# Side-chain replacements in a minibinder for HigA

The target is the HigA protein from Halorhodospira halochloris.

Target sequence: MHKPAGAIHPGEILLEQFLEPAGIDGQRLADEIGLPAEDIAEIFAGTRSICADTALRLARFLGTAPELWLHLQNQYDLEITAASIETELMAIEPANGASENYPGTI

Starting minibinder sequence: SEEAAASDRGLSALVNNIKEIILPLIRYRVPEERARRIVRKLAKRLSPEEKEQLAREIEEYLAEAEAADDDFDEEAIEMFRAVIEEIRQ

All structures here are models, and every effect on binding is a prediction drawn from them, not a measurement.

## D70→P + M79→A

What does D70→P + M79→A do to the starting binder?

Prediction: Predicted affinity holds steady, and the starting design stays. Binder position 70 lies in a loop and position 79 in helix 4. Neither touches the target consistently before or after, which probably explains the tolerance. Binder L14 loses its contact with target G6 at no evident cost.

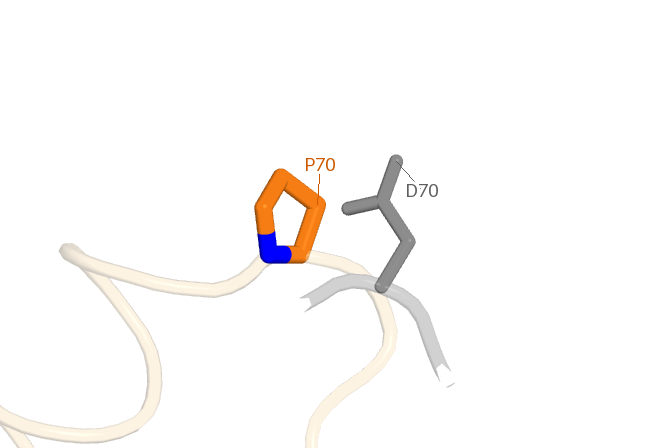
D70→P, with no target residue near enough to draw; close-ups show old side chains in gray, new ones in orange and target residues in blue. These views use one predicted model apiece and draw its polar contacts as dashes; a bond that most other predictions lack is treated as absent in the text.

## R45→Y

How does the binder fare with R45→Y in helix 2?

Prediction: The replacement is predicted to be tolerated, without displacing the starting design. Arginine rests against target I8, while the tyrosine ring reaches both I8 and G6. Binder R34 also gains contact with target Q17, binder I38 with target I13, and binder K41 forms a salt bridge with target E12. These extra contacts bring no clear gain.

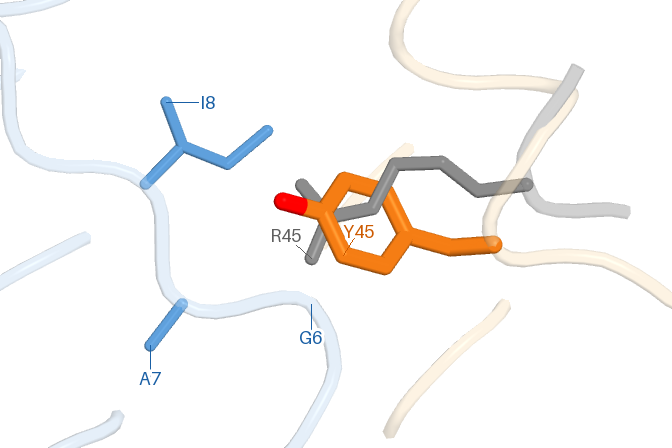
R45→Y beside target G6, A7 and I8.

## N17→T + E20→N

What follows from N17→T + E20→N in binder helix 1?

Prediction: Predicted affinity rises, making this the best design so far. N17 hydrogen-bonds to target Q75 and the backbone of G6. Threonine gives up those bonds for one to target E79, whose carboxylate suits a hydroxyl donor. Binder position 20 stays against target Q75 but sheds its negative charge, which may help near an acidic surface. Either replacement could be responsible, and both carry forward.

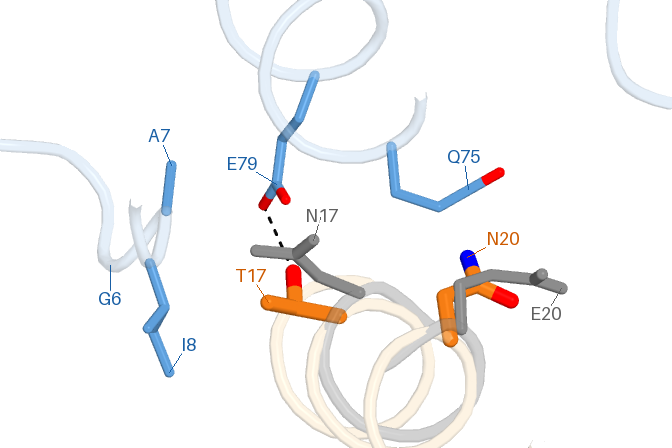
N17→T + E20→N with target G6, I8, Q75 and E79.

## P24→A + R37→M

What is the effect of P24→A + R37→M?

Prediction: This candidate comes out ahead in the prediction and becomes the best design so far. In binder helix 1, proline touches target H71 and L72, while alanine keeps only H71 but restores the backbone NH that a helix uses for hydrogen bonding. In helix 2, R37 only grazes target Q17, whereas methionine lies against the nonpolar ring of target P21. A steadier helix and a new hydrophobic contact are both plausible causes.

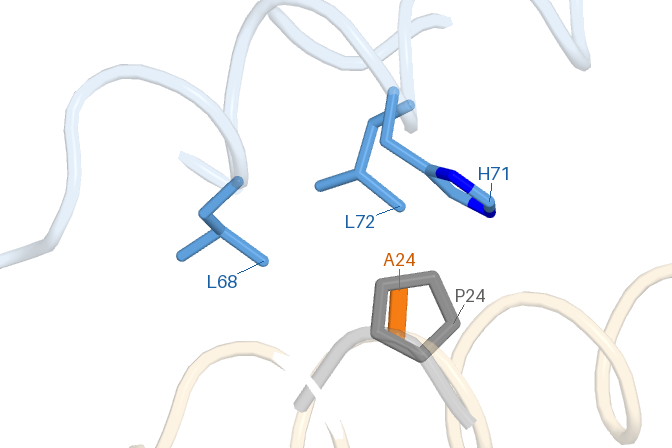
P24→A facing target L68, H71 and L72.

## T17→E + I38→Q

How does T17→E + I38→Q compare with the best design so far?

Prediction: Predicted affinity falls sharply, and the pair is dropped. Binder T17 touches target I8 and bonds to E79, while binder I38 lies against target Q17 and F18. The candidate cannot be placed reliably on the target, so its contacts are unknown. Glutamate might repel E79, and glutamine is a more polar partner for F18, but both explanations are inferences.

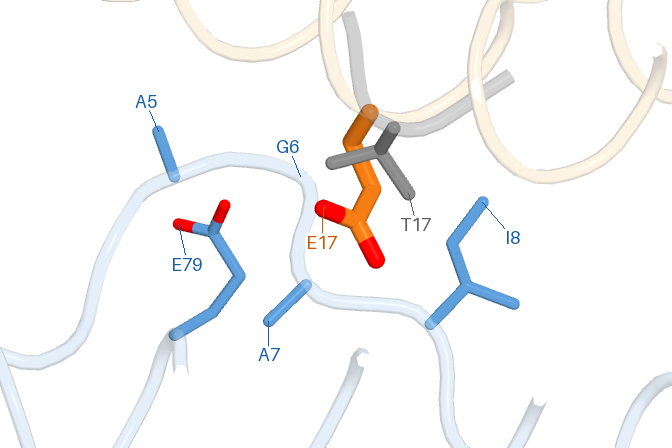
T17→E near target G6, I8 and E79.

## L14→K + L42→K

What happens with L14→K + L42→K?

Prediction: The pair is predicted to be damaging and is not kept. In binder helix 1, lysine loses the contact L14 makes with target G6. In helix 2, L42 only brushes target I8 and I13, while lysine touches I8 and forms a salt bridge with E12. That bridge may not repay the loss of nonpolar leucines, which could also support the binder's fold.

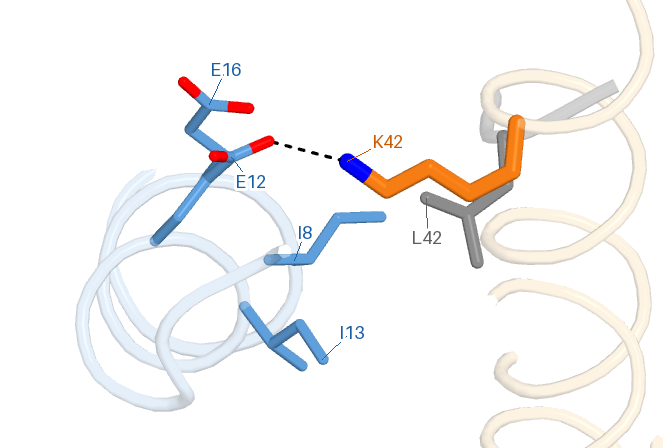
L42→K among target I8, E12, I13 and E16.

## R34→E

What does R34→E in binder helix 2 do?

Prediction: Predicted affinity decreases, so R34 stays. Arginine hydrogen-bonds to the backbone of target Q17 and leans on F18, while glutamate makes no lasting contact. A carboxylate cannot donate a hydrogen bond to a backbone carbonyl, and it probably suits this acidic target poorly. New contacts from binder T17 to target G6 and binder K41 to the target E16 backbone do not compensate.

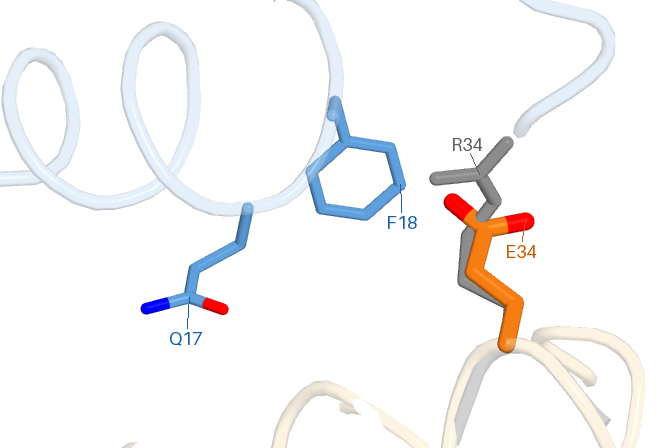
R34→E beside target Q17 and F18.

## L25→V + K41→R

Where does L25→V + K41→R leave the binder?

Prediction: The candidate finishes about level in the prediction and is not adopted. Leucine and valine at binder position 25 both just skim target L68. Binder K41 rests on target Q17, and arginine adds hydrogen bonds to Q17 and the E16 backbone, plus a salt bridge with target E20. Binder T17 also bonds to the target G6 backbone. The contacts do not explain why this richer network brings no gain.

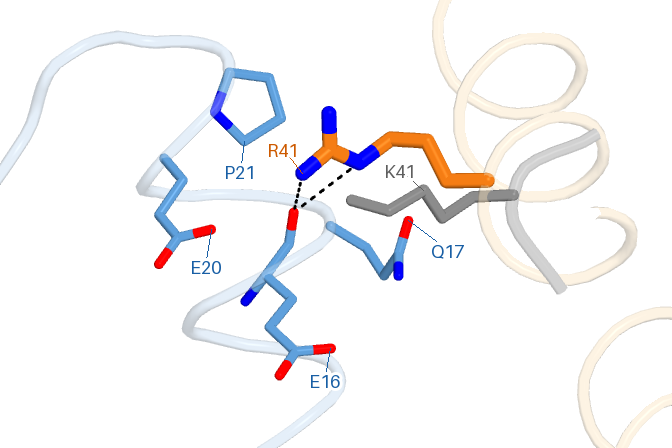
K41→R with target E16, Q17, E20 and P21.

## A24→Q

How does A24→Q in binder helix 1 turn out?

Prediction: It comes out behind in the prediction, and alanine remains. Alanine touches target H71, whereas glutamine reaches L72 as well, and binder Y28 gains a hydrogen bond to H71. The loss despite these additions suggests that a long polar side chain fits poorly here, perhaps because its amide is partly buried beside a leucine.

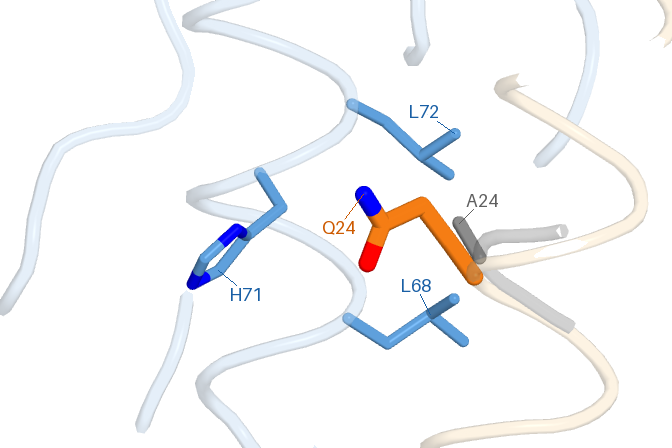
A24→Q against target L68, H71 and L72.

## R34→D + I38→L

What comes of R34→D + I38→L in binder helix 2?

Prediction: Predicted affinity decreases steeply, and neither replacement is kept. Aspartate loses arginine's hold on the target Q17 backbone and F18, as glutamate does. Leucine keeps isoleucine's contacts with Q17 and F18. The short, acidic residue at 34 is the likelier cause, although leucine's different shape may contribute.

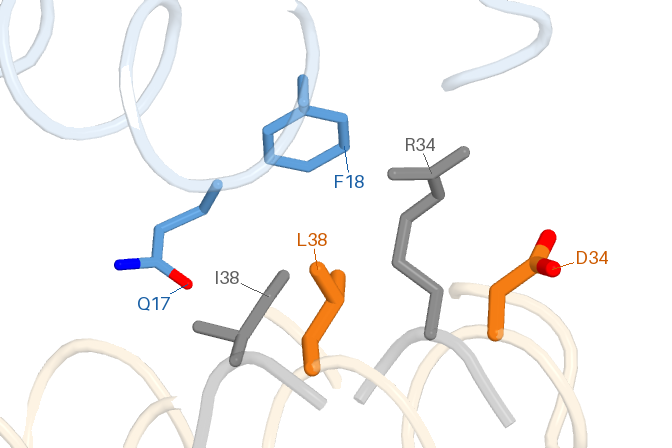
R34→D + I38→L next to target Q17 and F18.

## I18→V + N20→Q

What is the result of I18→V + N20→Q in binder helix 1?

Prediction: Predicted affinity falls, leaving the best design so far unchanged. The smaller valine loses the faint contact I18 has with target I8. Glutamine sits more fully against target Q75 than N20, which in this model only brushes H71 and Q75. These small shifts do not clearly account for the decline.

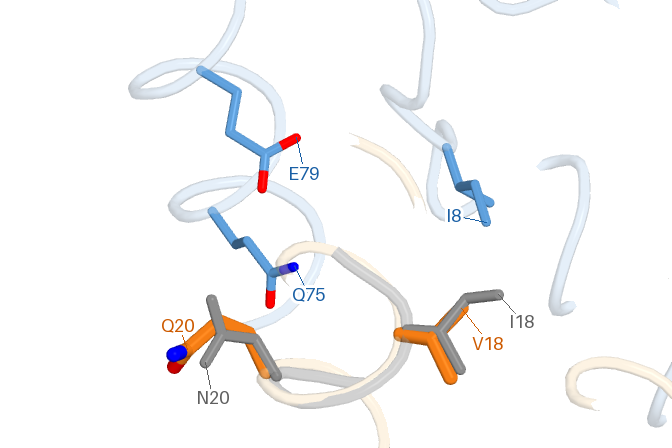
I18→V + N20→Q near target I8, Q75 and E79.

## Y28→Q

How does the binder respond to Y28→Q in helix 1?

Prediction: The replacement is predicted to be severely damaging, so tyrosine stays. Y28 spreads across target A65, E67, L68 and H71. Glutamine keeps the others but loses H71, and a new bond from binder T17 to the target G6 backbone does not rescue it. A broad aromatic ring probably covers this patch in a way a flexible amide cannot.

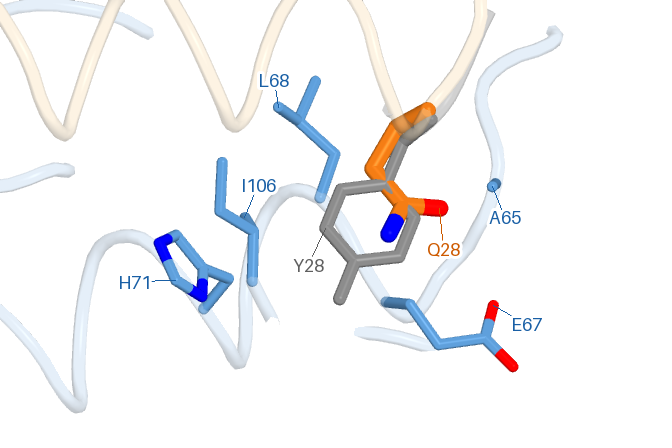
Y28→Q with target A65, E67, L68, H71 and I106.

## K41→N

What difference does K41→N in binder helix 2 make?

Prediction: Predicted affinity increases, and this candidate is now the best design so far. Lysine simply rests against target Q17, while asparagine hydrogen-bonds to it. Arginine also bonds to Q17, with no gain when paired with L25→V, so the bond alone may not be the reason. A short, neutral amide may make it with less flexibility to give up.

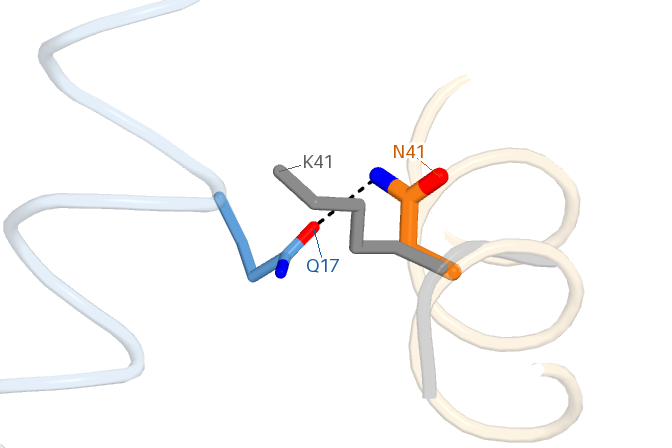
K41→N beside target Q17.

## Y28→L + R45→E

How does Y28→L + R45→E perform?

Prediction: It comes out far behind in the prediction and is discarded. Leucine at binder position 28 keeps target E67 and L68 but loses A65 and H71. Binder R45, which now forms salt bridges with target E12 and E16, becomes a like-charged glutamate with no stable contact. Both losses may matter, and their shares cannot be separated.

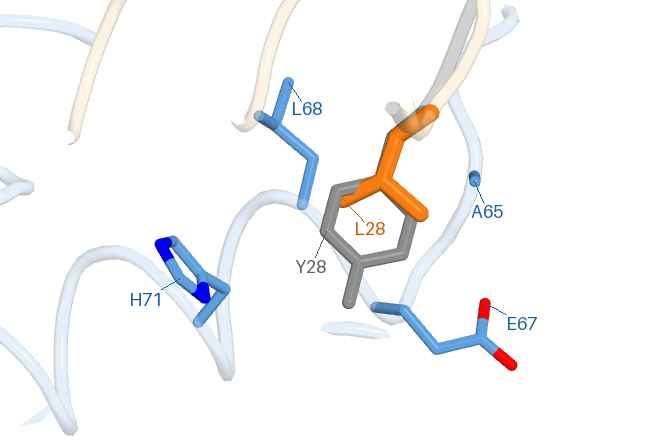
Y28→L facing target A65, E67, L68 and H71.

## L14→F + R34→Q

What changes with L14→F + R34→Q?

Prediction: Predicted affinity is essentially unchanged, and the best design so far stands. Phenylalanine at binder position 14 settles against target G6 and I8, which leucine scarcely reaches. Glutamine at 34 keeps target F18 but loses the bond to the Q17 backbone, and binder M37 also leaves Q17. Either gains and losses cancel, or a neutral residue that still reaches F18 is enough.

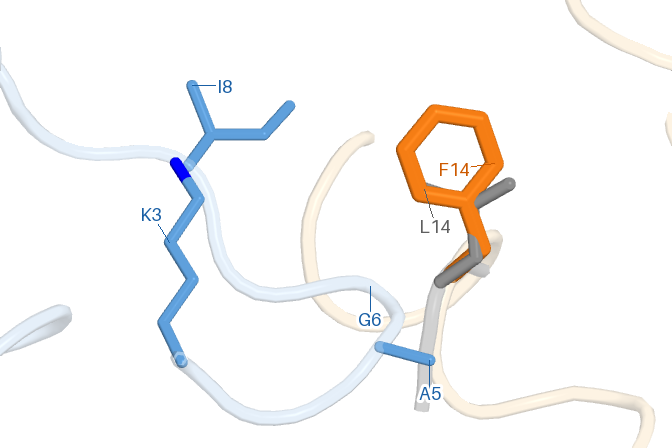
L14→F near target K3, A5, G6 and I8.

## I21→M + R34→P

What does the binder gain or lose from I21→M + R34→P?

Prediction: Predicted affinity falls a long way, and the pair is set aside. Methionine keeps the hydrophobic contacts of binder I21 with target I8 and L72, and adds I13. Proline loses R34's contacts with target Q17 and F18, and binder M37 slips off Q17. Proline may also distort helix 2, making it the stronger suspect, though methionine is not tested alone.

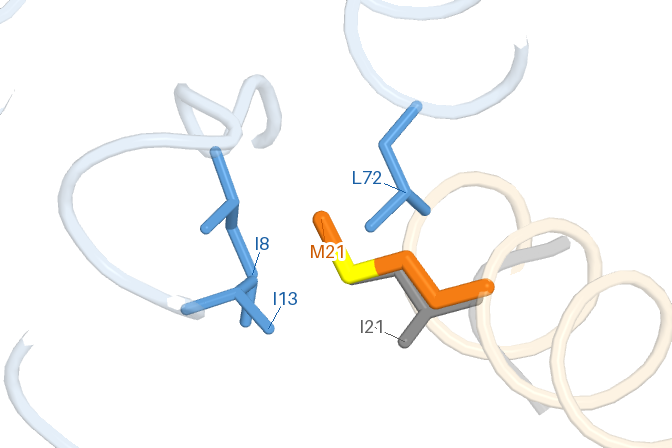
I21→M among target I8, I13 and L72.

## L11→I + I38→R

How does L11→I + I38→R affect the binder?

Prediction: The pair is predicted to be highly damaging and is not carried forward. Binder position 11 has no consistent target contact with either residue. Arginine at 38 keeps target Q17 and F18 and bonds to the Q17 backbone, but binder R34 loses both those partners and M37 loses Q17. The long, charged newcomer appears to displace its neighbors, although an effect of L11→I on the fold is possible.

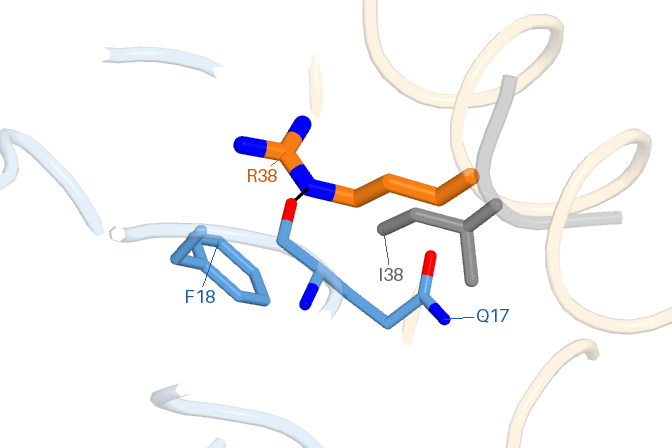
I38→R against target Q17 and F18.

## The resulting design

The best design overall carries N17→T + E20→N + P24→A + R37→M + K41→N. It comes out far ahead of the start in the prediction, with a confidently modeled interface.

Final sequence: SEEAAASDRGLSALVNTIKNIILALIRYRVPEERARMIVRNLAKRLSPEEKEQLAREIEEYLAEAEAADDDFDEEAIEMFRAVIEEIRQ

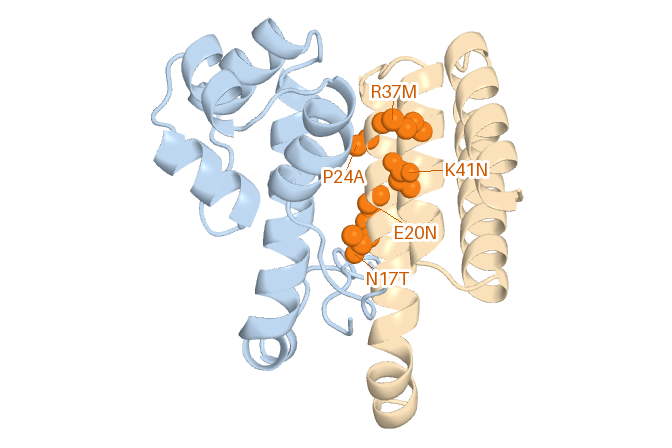
The final complex, with the target pale blue, the binder pale orange and side chains that differ from the start as orange spheres.

## What HigA wants from a binder

Along binder helix 1, the predictions favor tyrosine at 28 over target A65, E67, L68 and H71, a small alanine at 24 against H71, and a hydrophobic isoleucine at 21 between I8 and L72. Short, neutral polar residues complete this face, with binder T17 bonding to target E79 and binder N20 beside target Q75. Binder R9 touches target I106, but its contribution is untested.

Along helix 2, the predictions favor surrounding target Q17 and F18. Binder R34 bonds to the Q17 backbone and touches F18, nonpolar I38 covers both, M37 extends to target P21, and N41 offers Q17 a compact hydrogen-bond partner. Binder R45 pairs with target E12 and E16, though tyrosine is tolerated there in the starting design.

The clearest replacements to avoid, each predicted to be damaging alone, are glutamine at binder position 28 or 24 and glutamate at 34. Paired replacements also argue, less directly, against acids at 17 and 45, leucine at 28, aspartate or proline at 34, polar or charged residues at 38, and lysines at 14 and 42. Added contacts often leave predicted affinity level or lower, so the predictions favor side chains that fit their patch without disturbing their neighbors.